# Antibody variants against a nucleotidyltransferase domain

The target is a nucleotidyltransferase domain-containing protein from Synechococcales.

Target sequence: MAPLDPHHAVLRRQWAAEVRQLEQRRLQLLSAAAEAAGCLRRRWPCLKEVWLFGSVLESKRFRRHSDIDLAVEGLAPADQSEAMGLVEQVLDRNLETAGEPGCSIDLVRLEDLDPHWRQRIRQRALQLA

Starting Fv, with heavy (HC) and light (LC) chains each numbered sequentially: VH: DVQLQESGPSLVKPSQTLSLTCSVTGDSISSRDWSWIRKFPGNRLEYMGFVNSGGSTDYNPSLKSRISITRDTSKNQYYLDLNSVTTEDTATYYCANDDLFYWGQGTLVTVSA VL: DIVLTQSPATLSVTPGNSVSLSCRASQSIEMSLHWYQQKSHESPRLLIKYTLFKGSGIPSRFSGSGSGTDFTLSINSVETEDFGMYFCQQDRFLPYTFGGGTKLEIK

A model of the two together, with the target as the first chain:
């Protein structure tokens, strides 16, 4: 292949930087999710489990617009809206401090999933230690 | 449940090609990335490389052109070929998914004249 | 390549006591440090992913901490089934690398 002109070299360096910035966003979201899980446990001490799942765990599938997916066990249905809001608040604060765009979250109660789907989530999910 | 199982010869002669198969059940290999790892005598682990969901590969530079990872989505299997082996390639070889959540049981391959 | 240095190489402990295993990276890998257990004649088992997060079915006595270059796996009240090899692994930068391991053995 003939050498690329200087403009193409600049674009390739910019793409490499964007790939690194995307990975940095993913790791920032992982850290924010750990903080959110801690906040959830302090607000609802009877929570049994908090799980993180989905594309945020997979650097090769994660996109800038990817959601943060959480699953919880031991949260009453009536509390789900407040729990969602708490997680959103933590993520928004962390992303704003980092100068990053917002992120959508999905929070599900494991009790609401059929047993097969629940098992599939746990096979690939991570629990805050 | 995802399960991985390695198969292939346990003894390979120097200068030959080491060829292993990983059979995957409980997931489609076309939906994820799949890895090979090896453990040398003395407990040193080496990440060898992966094949992604689109069939492209990334290899540890230490293995350069000696390594080839391929797949057959119709059999739900992926493969390791390591060319021109020496006794230093003696190791237990593992297949695993790309985030290393699930590992095969491992297969010891001895390279000996 | 990112070098992961695990210490100590061997750790002898009486069951019921707590231990900490160290992993140090040659440069920052942020939180992309993962811990695996391997017992004799078994495959590696994921314990902790991304420094903090336990894998499925991992007992509560295991926990992880650290960031950047310095990471710790803690085992509170070691049980007899915990003896074996422990490896750290990074996937922040290619090629992915493993630490040299810490052997946890009965004192």
């Amino acid at each position: 292949m003939a050498p690329l002109d200087p403009h193409h070299a600049v674009l390739r360096r910019q793409w490499a930087a964007e790939v690194r910035q995307l990975e940095q966003r993913r790791l920032q979201l992982l850290s924010a999710a750990a903080e959110a899980a801690g906040c959830l446990r302090r607000r609802w001490p009877c929570l049994k489990e908090v799980w993180l799942f989905g594309s945020v765990l997979e650097s090769k599938r994660f996109r800038r617009h990817s959601d943060i997916d959480l699953a919880v066990e031991g949260l009453a249905p009536a509390d789900q809206s407040e729990a969602m809001g708490l997680v959103e608040q933590v993520l928004d604060r962390n992303l704003e401090t980092a100068g990053e765009p917002g992120c959508s979250i999905d929070l599900v109660r494991l009790e609401d999933l059929d047993p097969h789907w629940r098992q599939r989530i746990r096979q690939r999910a991570l629990q805050l230690a | 449940d995802v399960q991985l199982q390695e198969s292939g010869p346990s003894l390979v002669k120097p200068s030959q090609t080491l060829s292993l198969t990983c059979s995957v059940t409980g997931d489609s290999i076309s939906s994820r990335d799949w890895s090979w790892i090896r453990k040398f005598p003395g407990n040193r682990l080496e990440y060898m490389g992966f094949v992604n969901s689109g069939g492209s590969t990334d290899y540890n530079p230490s293995l350069k052109s000696r390594i080839s990872i391929t797949r057959d989505t119709s059999k739900n299997q992926y493969y390791l070929d390591l060319n021109s082996v020496t006794t230093e390639d003696t190791a237990t070889y593992y297949c695993a998914n790309d985030d290393l959540f699930y590992w095969g049981q491992g297969t010891l391959v001895t390279v000996s004249a | 390549d990112i070098v992961l240095t695990q210490s100590p190489a061997t750790l002898s402990v009486t069951p019921g006591n707590s231990v900490s295993l160290s992993c140090r990276a040659s440069q920052s890998i942020e939180m992309s440090l993962h811990w695996y257990q391997q017992k004799s004649h078994e495959s590696p088992r994921l314990l902790i992913k991304y420094t903090l997060f336990k894998g499925s079915g991992i007992p509560s006595r295991f926990s992880g901490s650290g960031s950047g270059t310095d990471f710790t796996l803690s085992i509170n009240s070691v049980e007899t089934e915990d003896f074996g090899m422990y490896f750290c692994q990074q996937d922040r930068f290619l090629p992915y690398t493993f630490g040299g391991g810490t052997k946890l053995e009965i004192k």

Every structure and binding outcome here comes from computation, with nothing measured experimentally.

## The hydrophobic patch and the arginines

Q: LC Phe53 rests against target Leu30, Ala34, Leu52, Leu126 and Leu128, while HC Asp27 has no stable contact. What follows from changing LC phenylalanine 53 to serine and HC aspartate 27 to glutamate?

A: A large predicted loss, with no reliable placement of the antibody. Serine is probably too small and polar to cover this hydrophobic patch, though the HC substitution may contribute.

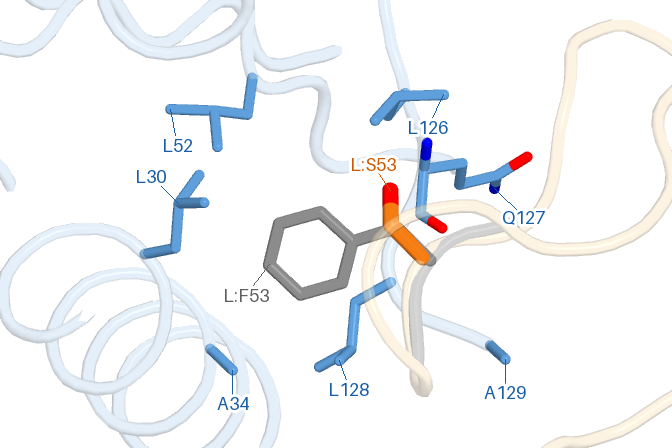
LC phenylalanine 53 to serine, laid onto the earlier pose near target Leu30, Leu126 and Leu128, with the old side chain gray, the new orange and target residues blue. Throughout, dashed lines are the polar contacts of just the one model drawn; the text goes by what most predictions agree on, which may be fewer bonds.

Q: Neither HC Ser53 nor LC Leu94 consistently reaches the target. How does a variant taking HC serine 53 to tyrosine and LC leucine 94 to glutamate fare?

A: It scores above the start and becomes the running best. HC Tyr53 grazes target Arg61, while LC Glu94 finds no partner. The tyrosine's reach may help, but so little contact explains the gain poorly.

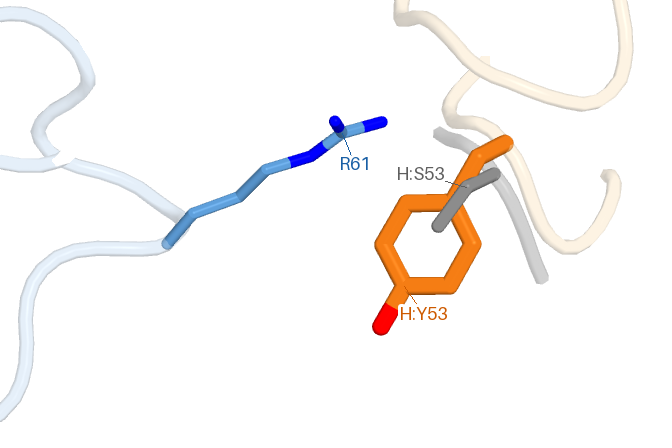
HC serine 53 to tyrosine, beside target Arg61.

Q: HC Arg32 lies against target Arg124 and near Arg61, both positive like itself. What does HC arginine 32 to aspartate do?

A: This lone substitution brings a large predicted gain and is carried forward. HC Asp32 forms a salt bridge with target Arg124, so attraction likely replaces repulsion. The backbones of HC Val2 and Gly26 also gain hydrogen bonds to target Gln123 and Arg120, respectively.

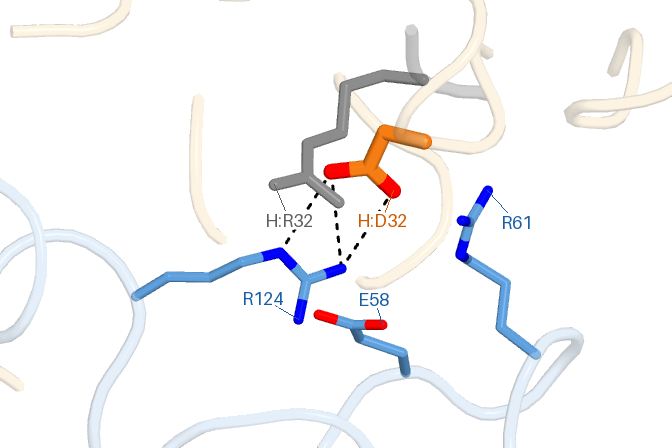
HC arginine 32 to aspartate, among target Glu58, Arg61 and Arg124.

Q: HC Tyr53 now leans on target Arg61 and hydrogen-bonds to Arg63. LC Lys54 touches target Gln127, and their backbones share a hydrogen bond. What about HC tyrosine 53 to serine with LC lysine 54 to arginine?

A: The variant scores below the running best. LC Arg54 keeps the backbone bond, but HC Ser53 reaches neither target arginine, making the missing tyrosine the likelier cause.

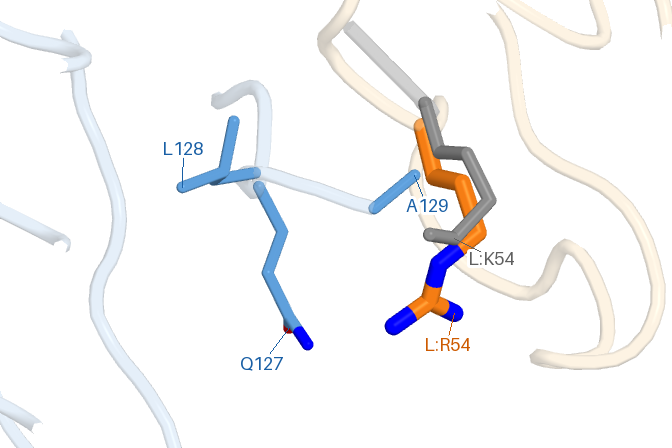
LC lysine 54 to arginine, beside target Gln127, Leu128 and Ala129.

## CDR-L2 and CDR-H3

Q: LC Tyr50 hydrogen-bonds to target Arg26 and covers Leu27, Leu30 and Leu126. HC Asn97 just brushes target Arg124. How do LC tyrosine 50 to arginine and HC asparagine 97 to proline fare?

A: They score far below the running best. LC Arg50 retains only Leu27 of those target leucines and puts positive charge beside Arg26, both probably costly. HC Pro97 contacts target Arg124 but may also distort CDR-H3.

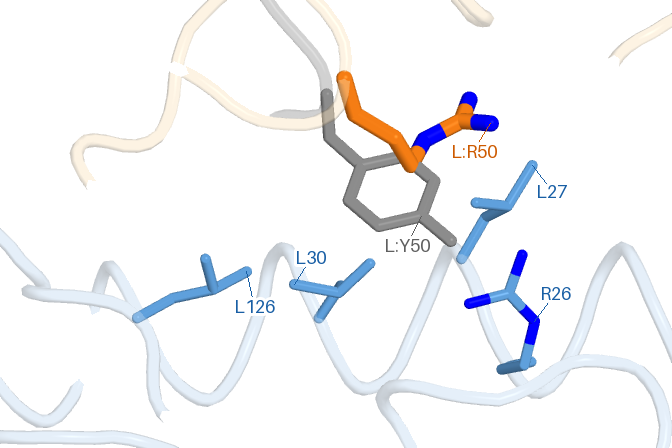
LC tyrosine 50 to arginine, near target Arg26, Leu27, Leu30 and Leu126.

Q: LC Lys54 and Gly55 both hydrogen-bond to target Gln127 through their backbones. What comes of LC lysine 54 to serine with LC glycine 55 to leucine?

A: A predicted loss. LC Ser54 keeps its backbone bond, while LC Leu55 trades its own for contact with target Leu126. Glycine may allow a backbone shape that leucine disfavors.

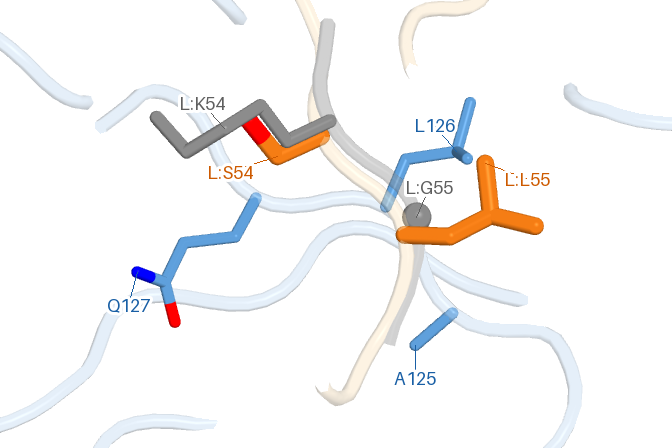
LC lysine 54 to serine and glycine 55 to leucine, along target Ala125, Leu126 and Gln127.

Q: HC Phe101 nestles against target Leu57, Arg124 and Leu126, and LC Tyr96 hydrogen-bonds to target Lys60. What happens with HC phenylalanine 101 to tyrosine and LC tyrosine 96 to phenylalanine?

A: The predicted loss is large. HC Tyr101 only skims target Gln123 and Ala125, suggesting that its hydroxyl does not fit the original site. LC Phe96 lacks the hydroxyl that held target Lys60, so either substitution could be responsible.

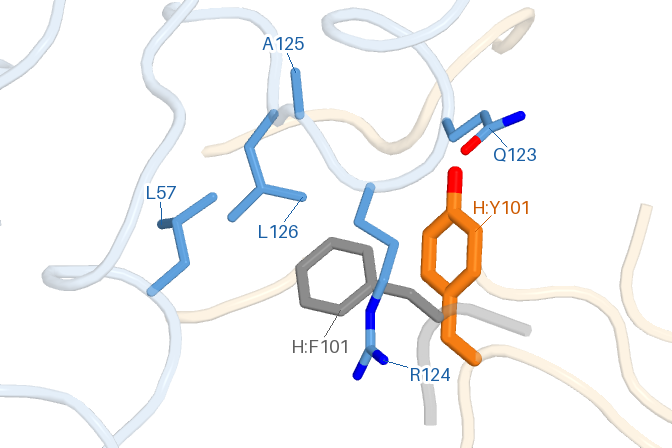
HC phenylalanine 101 to tyrosine, with target Leu57, Gln123, Arg124, Ala125 and Leu126.

Q: LC Ser32 lightly touches target Leu27, and LC Lys54 pairs with the backbone of target Gln127. Where do LC serine 32 to asparagine and LC lysine 54 to arginine leave the design?

A: About level, so the running best stands. LC Asn32 hydrogen-bonds to target Glu23, and LC Arg54 adds a bond to target Gln127. Such bonds may merely replace ones made with water.

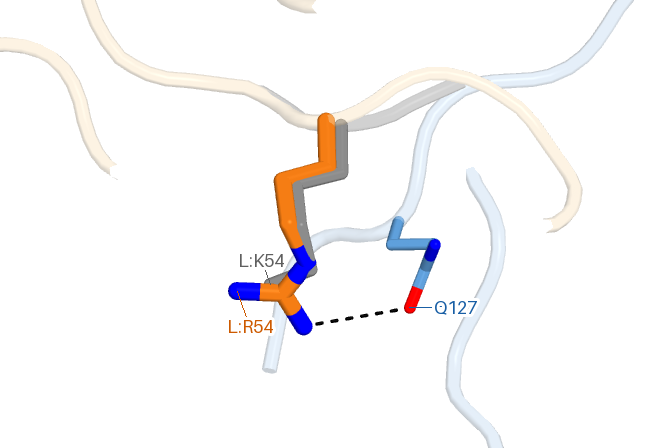
LC lysine 54 to arginine, beside target Gln127.

Q: HC Phe101 sits against target Leu57, Arg124 and Leu126, while the LC Gly55 backbone bonds to target Gln127. What of HC phenylalanine 101 to valine with LC glycine 55 to leucine?

A: This variant scores far below the running best. The antibody shifts, HC Val101 makes no lasting contact, and LC Leu55 again meets target Leu126. The drop exceeds that of the earlier LC Leu55 variant, suggesting that valine is too short to replace the ring.

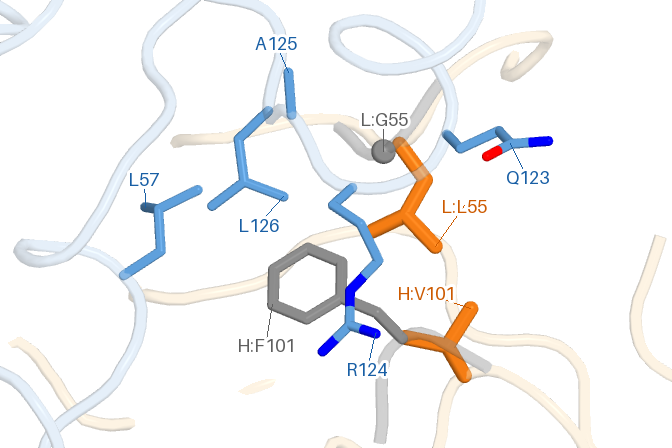
HC phenylalanine 101 to valine and LC glycine 55 to leucine, near target Leu57, Arg124 and Leu126.

Q: LC Phe53 spans target Leu30, Ala34, Leu126 and Leu128, and LC Tyr96 bonds to target Lys60. What results from LC phenylalanine 53 to leucine and LC tyrosine 96 to aspartate?

A: The pair gives a predicted loss. LC Leu53 reaches only target Leu126 and Leu128, and LC Asp96, despite its charge, does not engage target Lys60. Both replacements appear to lack reach.

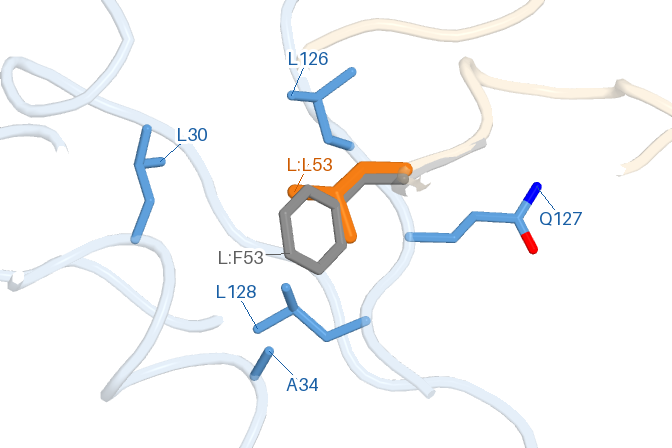
LC phenylalanine 53 to leucine, with target Leu30, Ala34, Leu126 and Leu128.

## Around target Trp51, Arg122 and Arg124

Q: HC Asp32 forms a salt bridge with target Arg124. LC Ser56 touches target Trp51 and Arg122, hydrogen-bonding to the latter's backbone. How do HC aspartate 32 to glutamate and LC serine 56 to isoleucine compare?

A: They bring a large predicted loss. HC Glu32 keeps the bridge, but its extra length carries negative charge close to target Glu58, probably causing repulsion. LC Ile56 loses both the hydrogen bond and target Trp51, which may add to the cost.

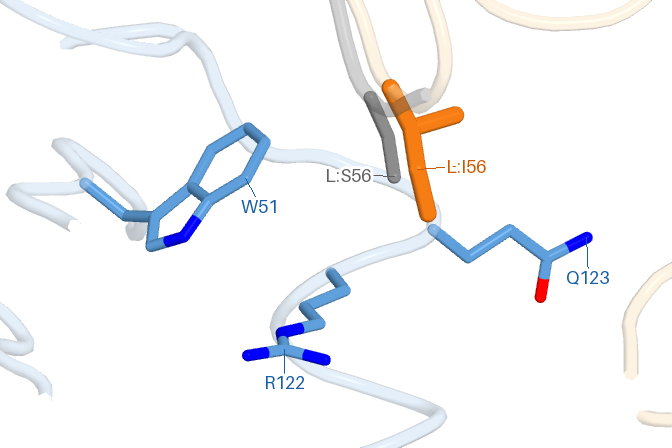
LC serine 56 to isoleucine, near target Trp51, Arg122 and Gln123.

Q: HC Asn97 grazes target Arg124, and LC Ser56 contacts target Trp51 and Arg122. What about HC asparagine 97 to threonine with LC serine 56 to leucine?

A: The variant scores below the running best. HC Thr97 rests on target Arg124, while LC Leu56 keeps target Trp51 but loses Arg122. Giving up one of those two partners may be the penalty, though the threonine's effect cannot be separated.

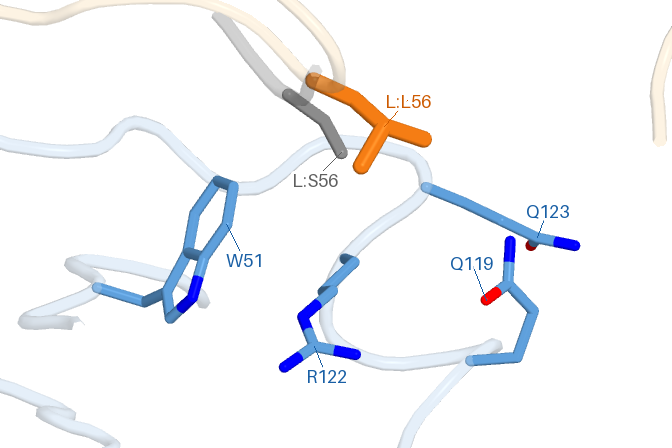
LC serine 56 to leucine, near target Trp51 and Arg122.

Q: LC Phe53 covers target Leu30, Ala34, Leu126 and Leu128, and LC Ser56 meets target Trp51 and Arg122. What follows from LC phenylalanine 53 to tyrosine and LC serine 56 to tyrosine?

A: A predicted gain, making this the running best. LC Tyr53 preserves all four contacts. LC Tyr56 gives up serine's hydrogen bond but touches both target Trp51 and Arg122, unlike isoleucine or leucine. A flat ring plausibly suits those flat side chains, although neither substitution is tested alone.

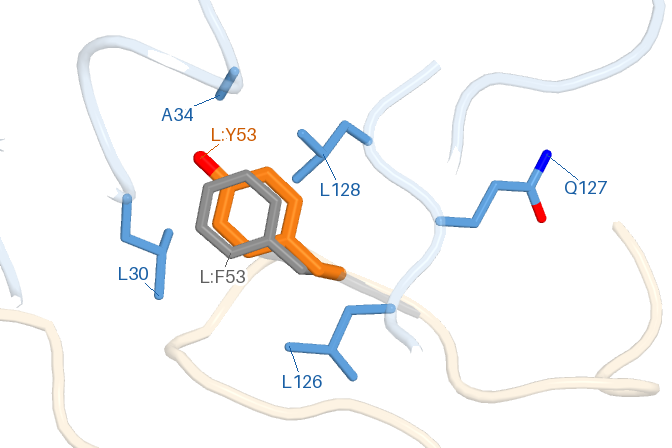
LC phenylalanine 53 to tyrosine, with target Leu30, Ala34, Leu126 and Leu128.

Q: HC Phe101 contacts target Leu57, Arg124 and Leu126, and HC Tyr102 lies on target Gln123 and Arg124. How do HC phenylalanine 101 to methionine and HC tyrosine 102 to phenylalanine fare?

A: They score below the running best. HC Phe102 retains both partners, but HC Met101 loses the two target leucines, and the HC Asp32 salt bridge disappears. Flexible methionine probably fills the site less well than phenylalanine.

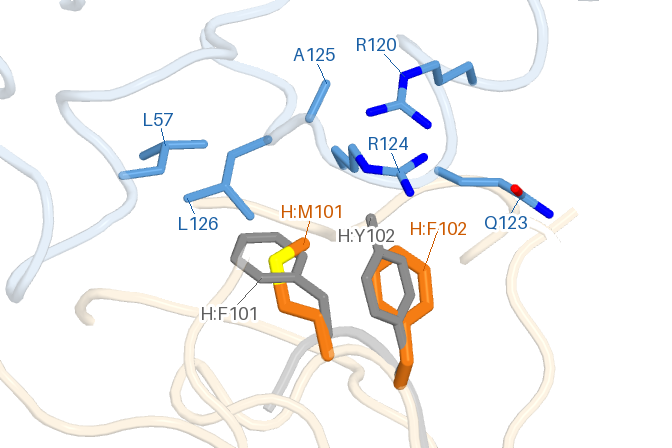
HC phenylalanine 101 to methionine and tyrosine 102 to phenylalanine, near target Leu57, Gln123, Arg124 and Leu126.

## CDR-H1 and CDR-L1

Q: HC Ser31 only brushes target Arg61, as LC Ser32 does target Leu27. What comes of HC serine 31 to glycine with LC serine 32 to threonine?

A: The prediction is essentially unchanged, and the running best stays. Both contacts remain faint, suggesting that these side chains contribute little.

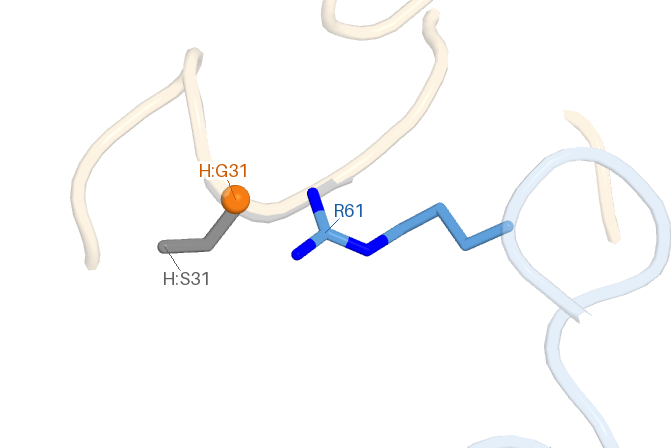
HC serine 31 to glycine, beside target Arg61.

Q: With HC Ser31 at the fringe of target Arg61, what does HC serine 31 to aspartate do alone?

A: It scores about even with the running best and is not kept. HC Asp31 still only grazes target Arg61 and forms no salt bridge. Opposite charge apparently needs suitable geometry to help.

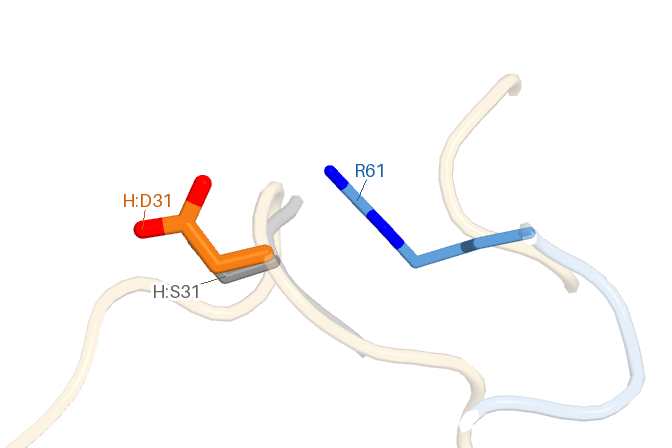
HC serine 31 to aspartate, beside target Arg61.

Q: HC Asp33 lies against target Lys60, while LC Glu30 has no regular partner. What is the effect of HC aspartate 33 to glutamine and LC glutamate 30 to methionine?

A: The result is a predicted loss. HC Gln33 still touches target Lys60, and LC Met30 finds nothing. The contacts explain little, but removing two negative charges may weaken attraction to this largely basic site.

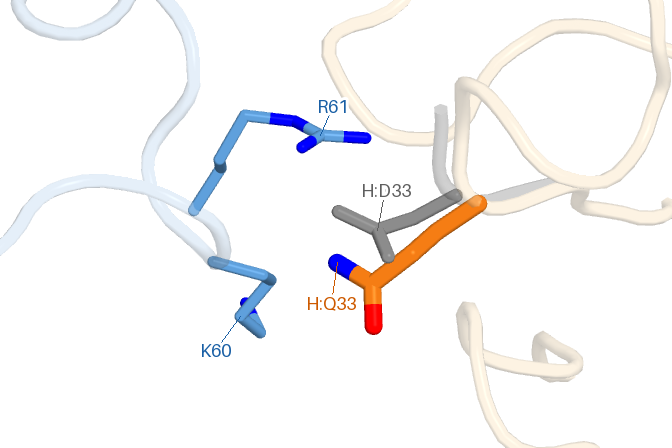
HC aspartate 33 to glutamine, near target Lys60 and Arg61.

## What this target wants

The best design overall carries HC Asp32 and Tyr53 with LC Tyr53, Tyr56 and Glu94. It scores far above the start, with a confidently predicted interface.

Its sequence: VH: DVQLQESGPSLVKPSQTLSLTCSVTGDSISSDDWSWIRKFPGNRLEYMGFVNYGGSTDYNPSLKSRISITRDTSKNQYYLDLNSVTTEDTATYYCANDDLFYWGQGTLVTVSA VL: DIVLTQSPATLSVTPGNSVSLSCRASQSIEMSLHWYQQKSHESPRLLIKYTLYKGYGIPSRFSGSGSGTDFTLSINSVETEDFGMYFCQQDRFEPYTFGGGTKLEIK

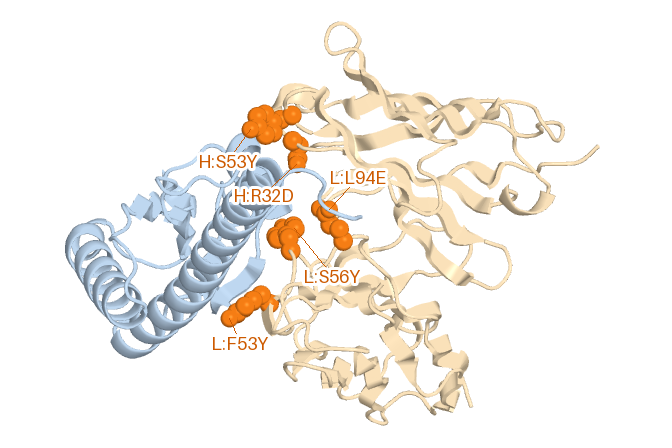
The final complex, with the target pale blue, the binder pale orange and side chains that differ from the start as orange spheres.

The predictions favor aromatic rings on the target's hydrophobic surface: LC Tyr50 and Tyr53 across Leu30 and Leu126, and HC Phe101 against Leu57, Arg124 and Leu126. Tyrosine also appears to suit LC 56, by target Trp51 and Arg122, and HC 53, by target Arg61.

They also favor well-placed acids. The clearest case is HC Asp32 facing target Arg124. In the final model, HC Asp99 also pairs with target Arg124, HC Asp98 with Lys60 and HC Asp27 with Arg120. LC Tyr96 hydrogen-bonds to target Lys60, and LC 54 to the backbone of target Gln127.

The predictions argue against arginine at HC 32 and, less firmly because the substitutions come in pairs, against glutamate there, arginine at LC 50, leucine at LC 55, aliphatic side chains at LC 56, and losing the ring at LC 53. Every tested replacement of HC Phe101, even tyrosine, accompanies a predicted loss.